Q: An aromatic ring stands out in this site: a phenylalanine on a strand of the target, flanked in sequence by arginines. The target is an RNA helicase from Pseudomonadota, possibly just one domain, and the binder is a nanobody.

Target sequence: MNELDTVVDWMLIRLNQDTCLYQDDVIDYLIKANLEHLTAENAEGNQVLRDKVLAVFKQKTLDDVVWVQRGLYWRFRVLEDEPSRMARW

Starting nanobody: QLQLVESGGGLVQAGGSLRLSCTASGSASRMGWFRQGPGKEREFVAVISVSSGTQYYVDSVKGRFTISRDNAKNTLYLQMNSLKSEDTAVYYCAAIGYGPNPRWDYWGKGTRVTVSS

This is the structural model for those sequences.
């Protein structure tokens, strides 16, 4: 299993266990696992997951998981969520 | 309140199969299986979204376990094949309701699976 699959598997296990997954917890996991090269700096100078990690995560979660910008975490979709994958409120 | 009742546990030889069932008294948005082995914390095994049918499995059971649901009977299944001694655990059915904060709020009492070598 390559490193992207390993990271995303960890993310999916954590999401299913806790029903939510904070990006900062993924970044902490990556740093401790010596995988910091899978993070990047966004325009605001904050550390975030690289797009290639997010692409695999999105492929495996499809439309069942949404990103919550205010709290910087993913959670399972609920009926109130707009059809788009990214809920911003 | 959503009630969940598991059945189908038992003693089985390594390499064997079991099918667990979980009957729900009401509606859930997601249903899943967790397990707790001797001296271990409860761990996620498999989940199914009731509306989309999307499934996910922990890596240790992929290719061996299959989660499924019979909507008419409101029953969740876990088909467990090629069982190993490390699969020995109490298996719990769990459900997420339809509220705005999705959580595993509903749990069965569990059904014991023992895999002998």
């Amino acid at each position: 299993m390559n490193e992207l699959d390993t990271v995303v598997d960890w993310m999916l296990i954590r999401l299913n266990q806790d029903t939510c997954l904070y990006q900062d917890d993924v970044i902490d996991y990556l740093i401790k696992a010596n995988l910091e090269h899978l993070t990047a700096e966004n325009a605001e100078g904050n550390q975030v997951l690289r797009d290639k990690v997010l692409a695999v995560f999105k492929q495996k979660t499809l439309d069942d998981v949404v990103w919550v910008q205010r709290g910087l975490y993913w959670r399972f979709r609920v009926l109130e969520d707009e059809p788009s994958r990214m809920a911003r409120w | 309140q959503l009630q969940l009742v598991e059945s189908g546990g038992g003693l089985v030889q390594a390499g064997g199969s079991l099918r667990l069932s979980c009957t729900a008294s009401g509606s859930a948005s997601r249903m899943g299986w967790f397990r707790q082995g001797p001296g271990k914390e409860r761990e996620f095994v498999a989940v199914i979204s009731v509306s989309s049918g999307t499934q996910y499995y922990v890596d240790s059971v992929k290719g061996r376990f299959t989660i499924s649901r019979d909507n008419a009977k409101n029953t969740l299944y876990l088909q467990m094949n090629s069982l190993k001694s490390e699969d020995t655990a109490v298996y719990y059915c769990a459900a997420i309701g339809y509220g705005p904060n999705p959580r595993w709020d509903y749990w069965g009492k569990g059904t014991r699976v023992t895999v002998s070598s």

How do they meet?

A: The structures and binding effects described here are inferred by computation, and none is measured. Numbering runs sequentially along each chain, without an antibody scheme. That ring, target Phe76, lies against binder Arg30, Ile96 and Pro102. Target Asp64 forms a salt bridge with binder Arg30 and a hydrogen bond with binder Ser52. Binder Phe44 and Trp104 engage a target helix around Asn16 and Gln17.

Q: What happens with Arg30 to Trp, in the binder's first antigen-binding loop, CDR1?

A: Predicted binding is improved, and this mutant becomes the running best. Tryptophan gives up the salt bridge but still rests against target Asp64 and Phe76, so its broad ring may suit this patch better than a flexible, charged chain. Elsewhere, binder Phe34 and Arg42 pick up target Gln17 and binder Pro102 reaches target Arg75, while binder Tyr56 leaves target Leu12.

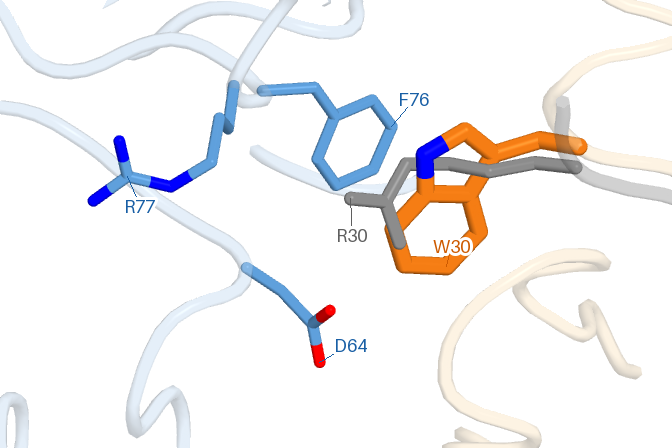
Arg30 to Trp, with the old side chain gray, the new one orange, and target Asp64, Phe76 and Arg77 blue. Each close-up shows one of several predicted models, with close polar atoms joined by dashes; the description keeps to bonds found in a majority of the models.

Q: How about Tyr56 to Leu, just past CDR2, with Tyr98 to Gly in CDR3?

A: The pair gives a predicted loss and is dropped. Tyr56 lies against target Asn16, whereas leucine meets Leu12. Glycine loses Tyr98's contact with target Leu79 and only grazes Glu80, and some contacts with target Gln17 disappear. Either missing ring could be responsible.

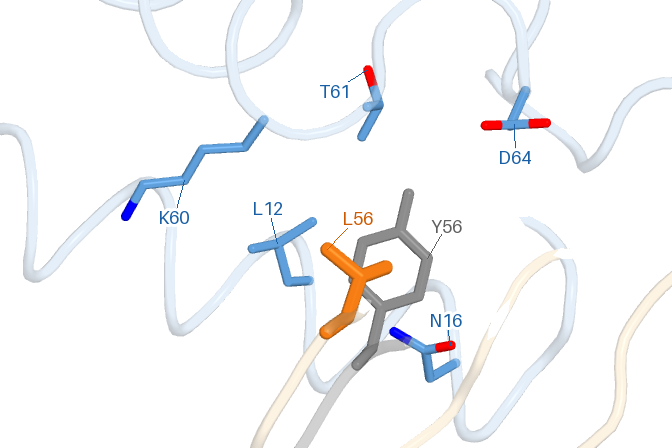
Tyr56 to Leu, with target Leu12, Asn16, Lys60, Thr61 and Asp64.

Q: And Tyr98 to Val with Arg103 to Asn, both in CDR3?

A: Predicted affinity decreases, so neither is kept. Valine still meets target Leu79, and asparagine, like arginine, only brushes target Thr19. Binder Pro102 does lose its contact with target Phe76, which may reflect a shifted loop, but that cannot be assigned to either substitution.

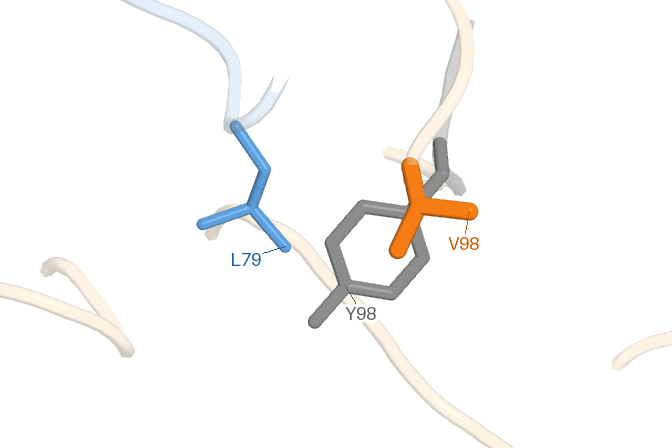
Tyr98 to Val, beside target Leu79.

Q: What of Trp30 to Arg together with Tyr98 to Pro?

A: This is expected to hurt, and the running best stands. Arginine restores the salt bridge to target Asp64 and touches Phe76, while proline gives up target Leu79 and finds no lasting partner. The reversion undoes an earlier gain, so proline's share of the loss is unclear.

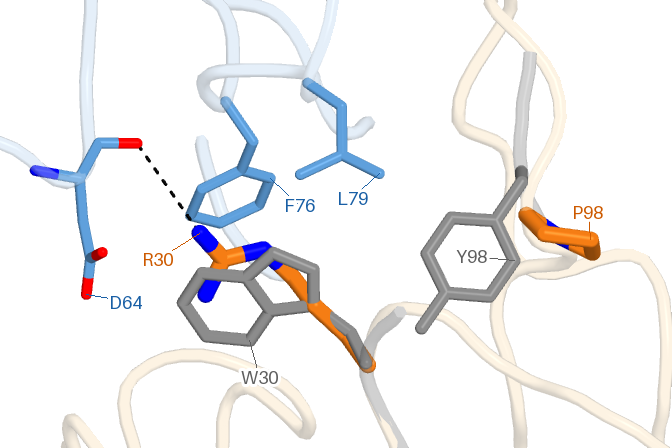
Trp30 to Arg and Tyr98 to Pro, with target Asp64, Phe76 and Leu79.

Q: What does Tyr98 to Asp do alone?

A: It reduces predicted binding, so tyrosine stays. Where the ring rests on target Leu79, aspartate hardly reaches Leu79 or Glu80. A short, negative side chain is plausibly a poor match for a hydrophobic residue with an acidic neighbour.

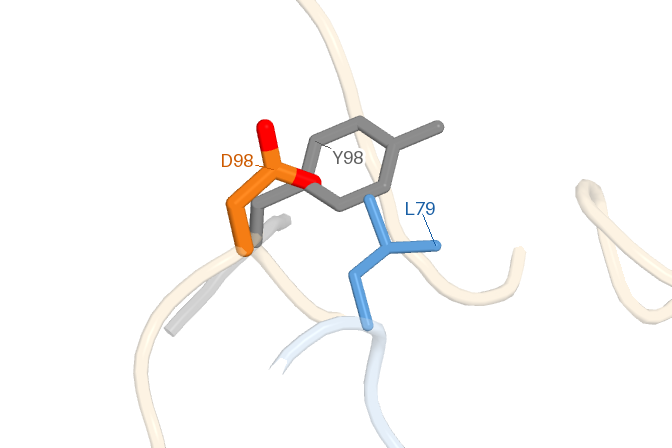
Tyr98 to Asp, beside target Leu79.

Q: Ser49 sits at the start of CDR2. How does Ser49 to His fare?

A: The predicted loss is large, and serine is retained. Serine makes only glancing contact with target Asp64, and with histidine the model cannot place the nanobody reliably. There may be too little room for a ring here, though no dependable structure shows a clash.

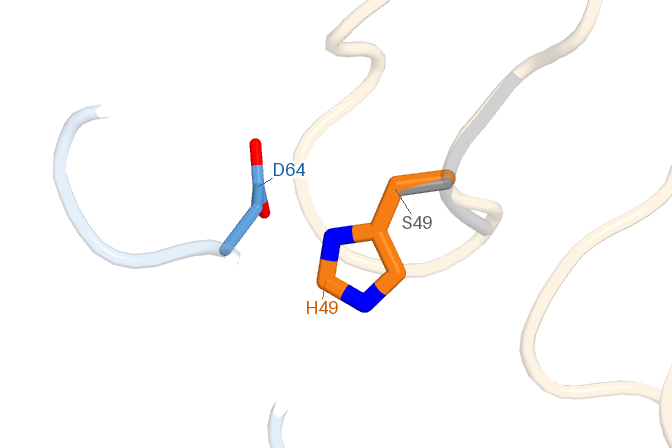
Ser49 to His, laid onto the earlier design's pose, near target Asp64.

Q: What about Tyr56 to Ser?

A: By the model, this mutant is much less likely to bind, and it is set aside. Tyrosine leans on target Asn16, whereas serine leaves the whole binding arrangement uncertain. Since the mutant carrying leucine here suffers less, side-chain bulk probably matters.

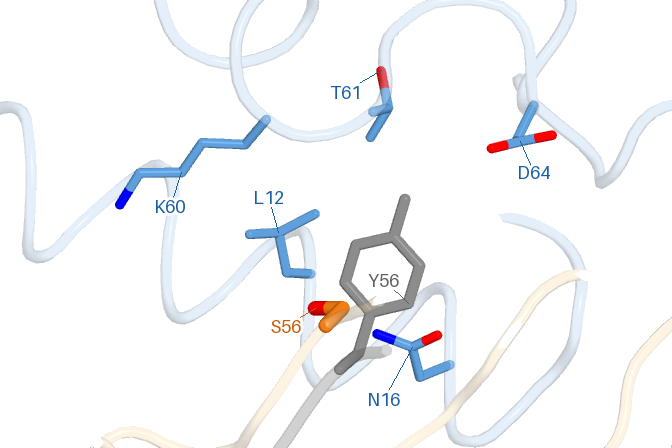
Tyr56 to Ser, with target Leu12, Asn16, Lys60, Thr61 and Asp64.

Q: Suppose Trp30 to Tyr is paired with Arg103 to Gly?

A: Predicted affinity decreases sharply, and the pair is discarded. In the running best, Trp30 covers target Asp64 and Phe76 and Arg103 skims target Thr19, but the mutant has no trustworthy placement to compare. A smaller ring, a looser CDR3 or both could be the cause.

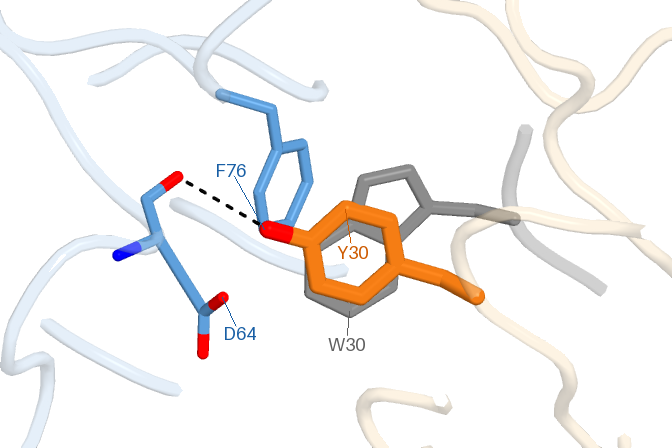
Trp30 to Tyr, with target Asp64 and Phe76.

Q: How does Tyr98 to Ile compare with the running best?

A: It is a predicted loss and is not carried forward. Although hydrophobic, isoleucine holds no consistent contact with target Leu79 or any other target residue. Tyrosine's reach or flat shape seems to count, which fits the other replacements here.

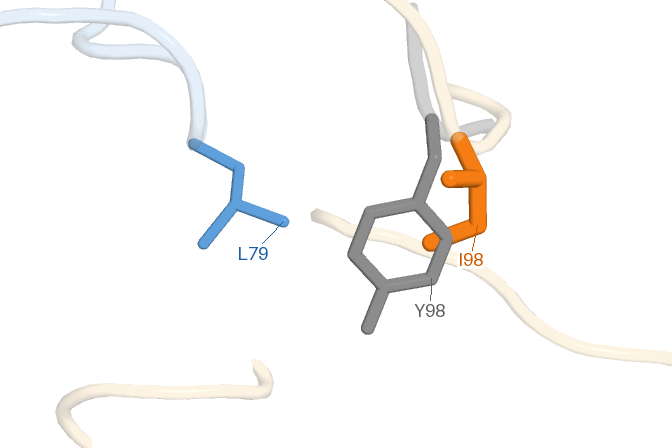
Tyr98 to Ile, beside target Leu79.

Q: Further along CDR3, what comes of Gly99 to Ile with Pro100 to Phe?

A: Predicted binding is greatly reduced, so both are rejected. The original residues only brush target Val78 and Glu80, and the mutant settles into no convincing complex. Glycine and proline often shape turns, so bulky replacements might distort the loop or crowd the target.

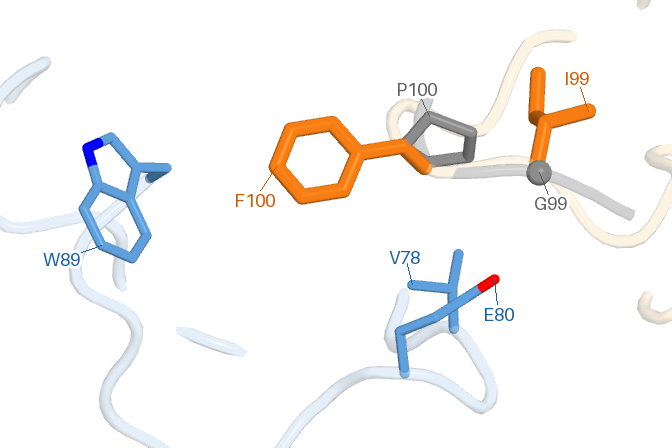
Gly99 to Ile and Pro100 to Phe, with target Val78, Glu80 and Trp89.

Q: And Trp30 to Val?

A: That is expected to hurt badly, and tryptophan remains. Its contacts with target Asp64 and Phe76 give way to an unresolved interface. Short, branched valine probably cannot span a patch that both tryptophan and arginine reach.

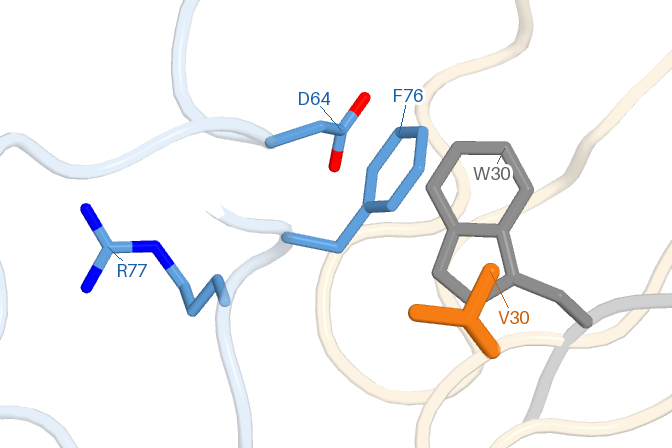
Trp30 to Val, with target Asp64, Phe76 and Arg77.

Q: What is the effect of Pro102 to Gln, in CDR3?

A: A large predicted loss leaves the running best as it is. Proline nestles against target Arg75, Phe76 and Val78, and its backbone hydrogen-bonds to Thr19. With glutamine, no reliable docking emerges, suggesting that the compact ring supplies fit, rigidity or both.

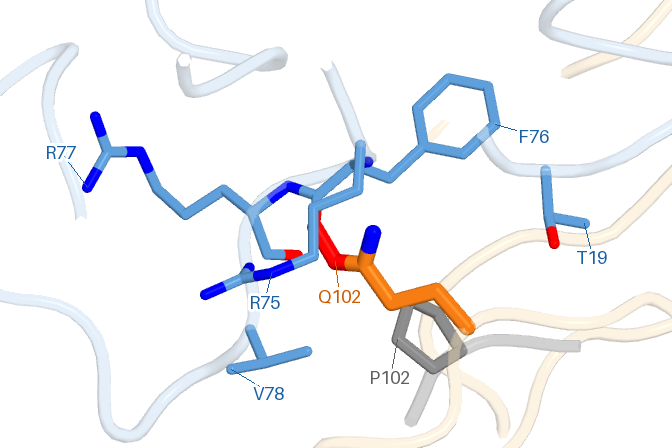
Pro102 to Gln, with target Thr19, Arg75, Phe76, Arg77 and Val78.

Q: How about Ser52 to Lys, in CDR2, with Arg103 to Gly?

A: Predicted affinity increases, and both join Trp30 in the running best. Position 52 trades a hydrogen bond to target Asp64 for a salt bridge with Asp63. Gly103 makes a backbone hydrogen bond to target Thr19, which arginine scarcely touches. Binder Pro102 releases target Thr19, Arg75 and Phe76, while binder Pro100 gains target Arg75 and Trp89, and binder Ser29 gains target Val78. Neither substitution can take sole credit, but glycine's acceptability here casts suspicion on Tyr30 in the earlier pairing.

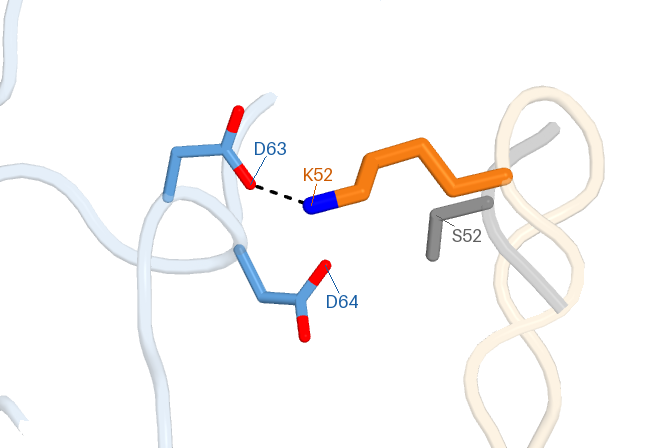
Ser52 to Lys, with target Asp63 and Asp64.

Q: What follows from Ile96 to Lys with Gly99 to Ser, both in CDR3?

A: There is a predicted gain, making this the running best. Isoleucine contacts target Thr19 and Phe76, whereas lysine lies along Thr19 and Val78, presumably using its hydrocarbon stem. Ser99, like glycine, stays marginal near target Val78. Binder Gly103 adds a backbone-to-backbone hydrogen bond with target Asp18, which binder Trp104 now touches too. Binder Pro100 rests against target Arg75 but loses its hydrogen bond there and its contact with Trp89. The loop may sit better overall, through either substitution or both.

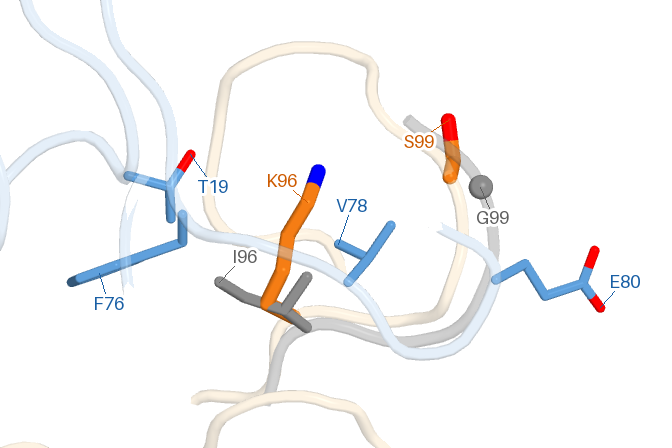
Ile96 to Lys and Gly99 to Ser, with target Thr19, Phe76, Val78 and Glu80.

Q: And Ser29 to Asp, in CDR1, with Lys96 to Arg?

A: The model makes this mutant less likely to bind, so it is dropped. Aspartate keeps serine's hydrogen bond to the backbone of target Leu79, and arginine keeps target Thr19, but both lose target Val78. The bond from binder Gly103 to target Asp18 also goes, as does binder Pro100's contact with target Arg75. Any of these losses could contribute.

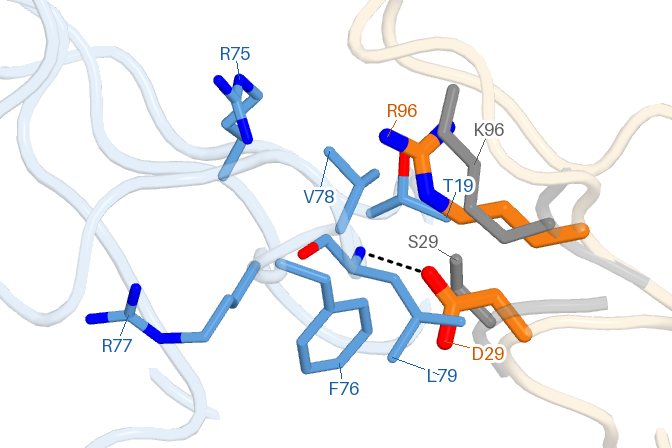
Ser29 to Asp and Lys96 to Arg, with target residues including Thr19, Arg75, Val78 and Leu79.

Q: What about Gln55 to Glu, at the end of CDR2?

A: Predicted binding is essentially unchanged, and glutamine stays. Neither residue has a persistent contact with the target, which probably explains why the added charge matters little.

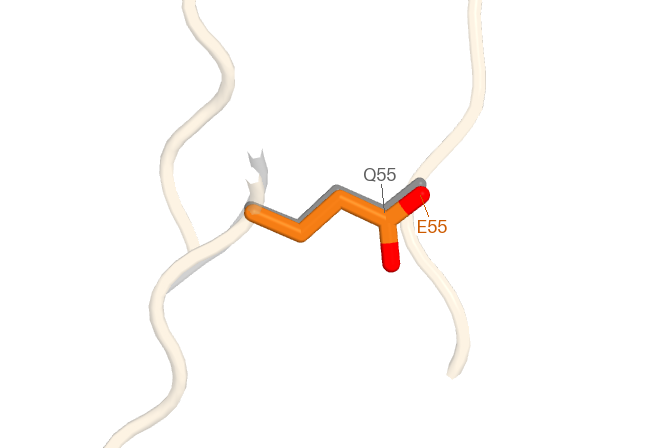
Gln55 to Glu, with no target residue close enough to draw.

Q: How does Lys52 to Thr fare?

A: Predicted affinity is about the same, so lysine is retained. Threonine replaces the salt bridge to target Asp63 with a hydrogen bond to Asp64. Elsewhere, binder Val47 and Trp104 gain target Asn16 and Phe76 respectively, while binder Thr54 and Lys96 lose packing against target Asp64 and Thr19. The salt bridge thus looks dispensable, hinting that Gly103 contributes to the gain it shares with Lys52.

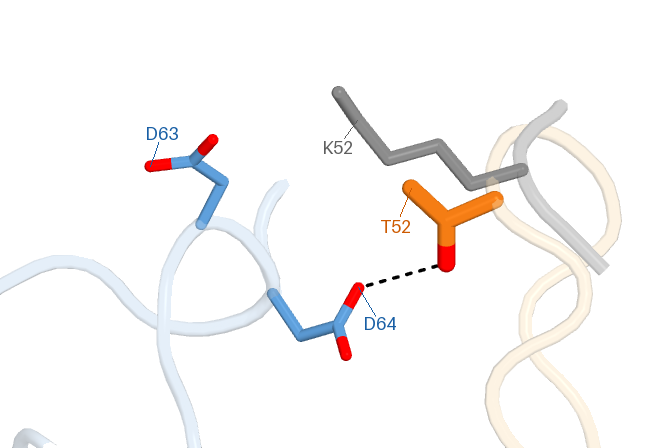
Lys52 to Thr, with target Asp63 and Asp64.

Q: Which design comes out best overall?

A: It combines Arg30 to Trp, Ser52 to Lys, Ile96 to Lys, Gly99 to Ser and Arg103 to Gly. Its predicted binding is greatly improved over the start, although confidence in the modelled interface is only moderate.

Final nanobody: QLQLVESGGGLVQAGGSLRLSCTASGSASWMGWFRQGPGKEREFVAVISVSKGTQYYVDSVKGRFTISRDNAKNTLYLQMNSLKSEDTAVYYCAAKGYSPNPGWDYWGKGTRVTVSS

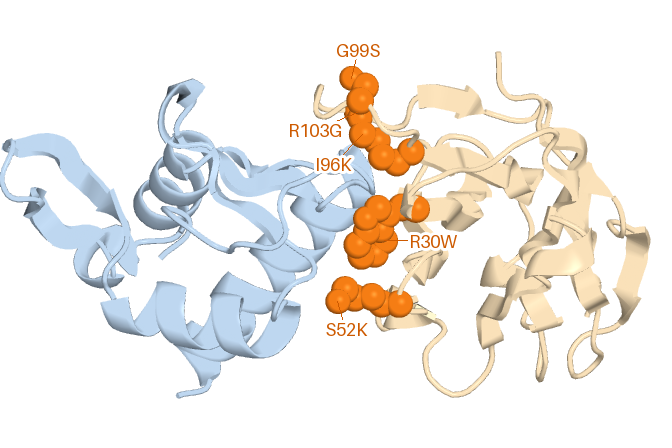
The whole final complex, with the target pale blue, the binder pale orange and side chains that differ from the start as orange spheres.

Q: So what does this target want from a binder?

A: The predictions favor large aromatic side chains on the binder: Trp30 against target Asp64 and Phe76, Tyr56 against Asn16 and Asp64, and Tyr98 against Leu79 and Glu80. They also favor a CDR3 that keeps Pro102 and lies close to target Asp18, Thr19 and Val78, as it does with Lys96 and Gly103, though each of those arrives in a paired substitution. Facing target Asp63 and Asp64, binder position 52 accepts either lysine or threonine. Binder Phe34, Arg42, Phe44 and Trp104 engage the helix around target Gln17, but their requirements are untested.

The predictions argue against short side chains at binder positions 30 and 56, replacing Tyr98 or Pro102, and combining Asp29 with Arg96. They also discourage added bulk at position 49 or at 99 and 100 together, where even residues with little target contact are not freely replaceable.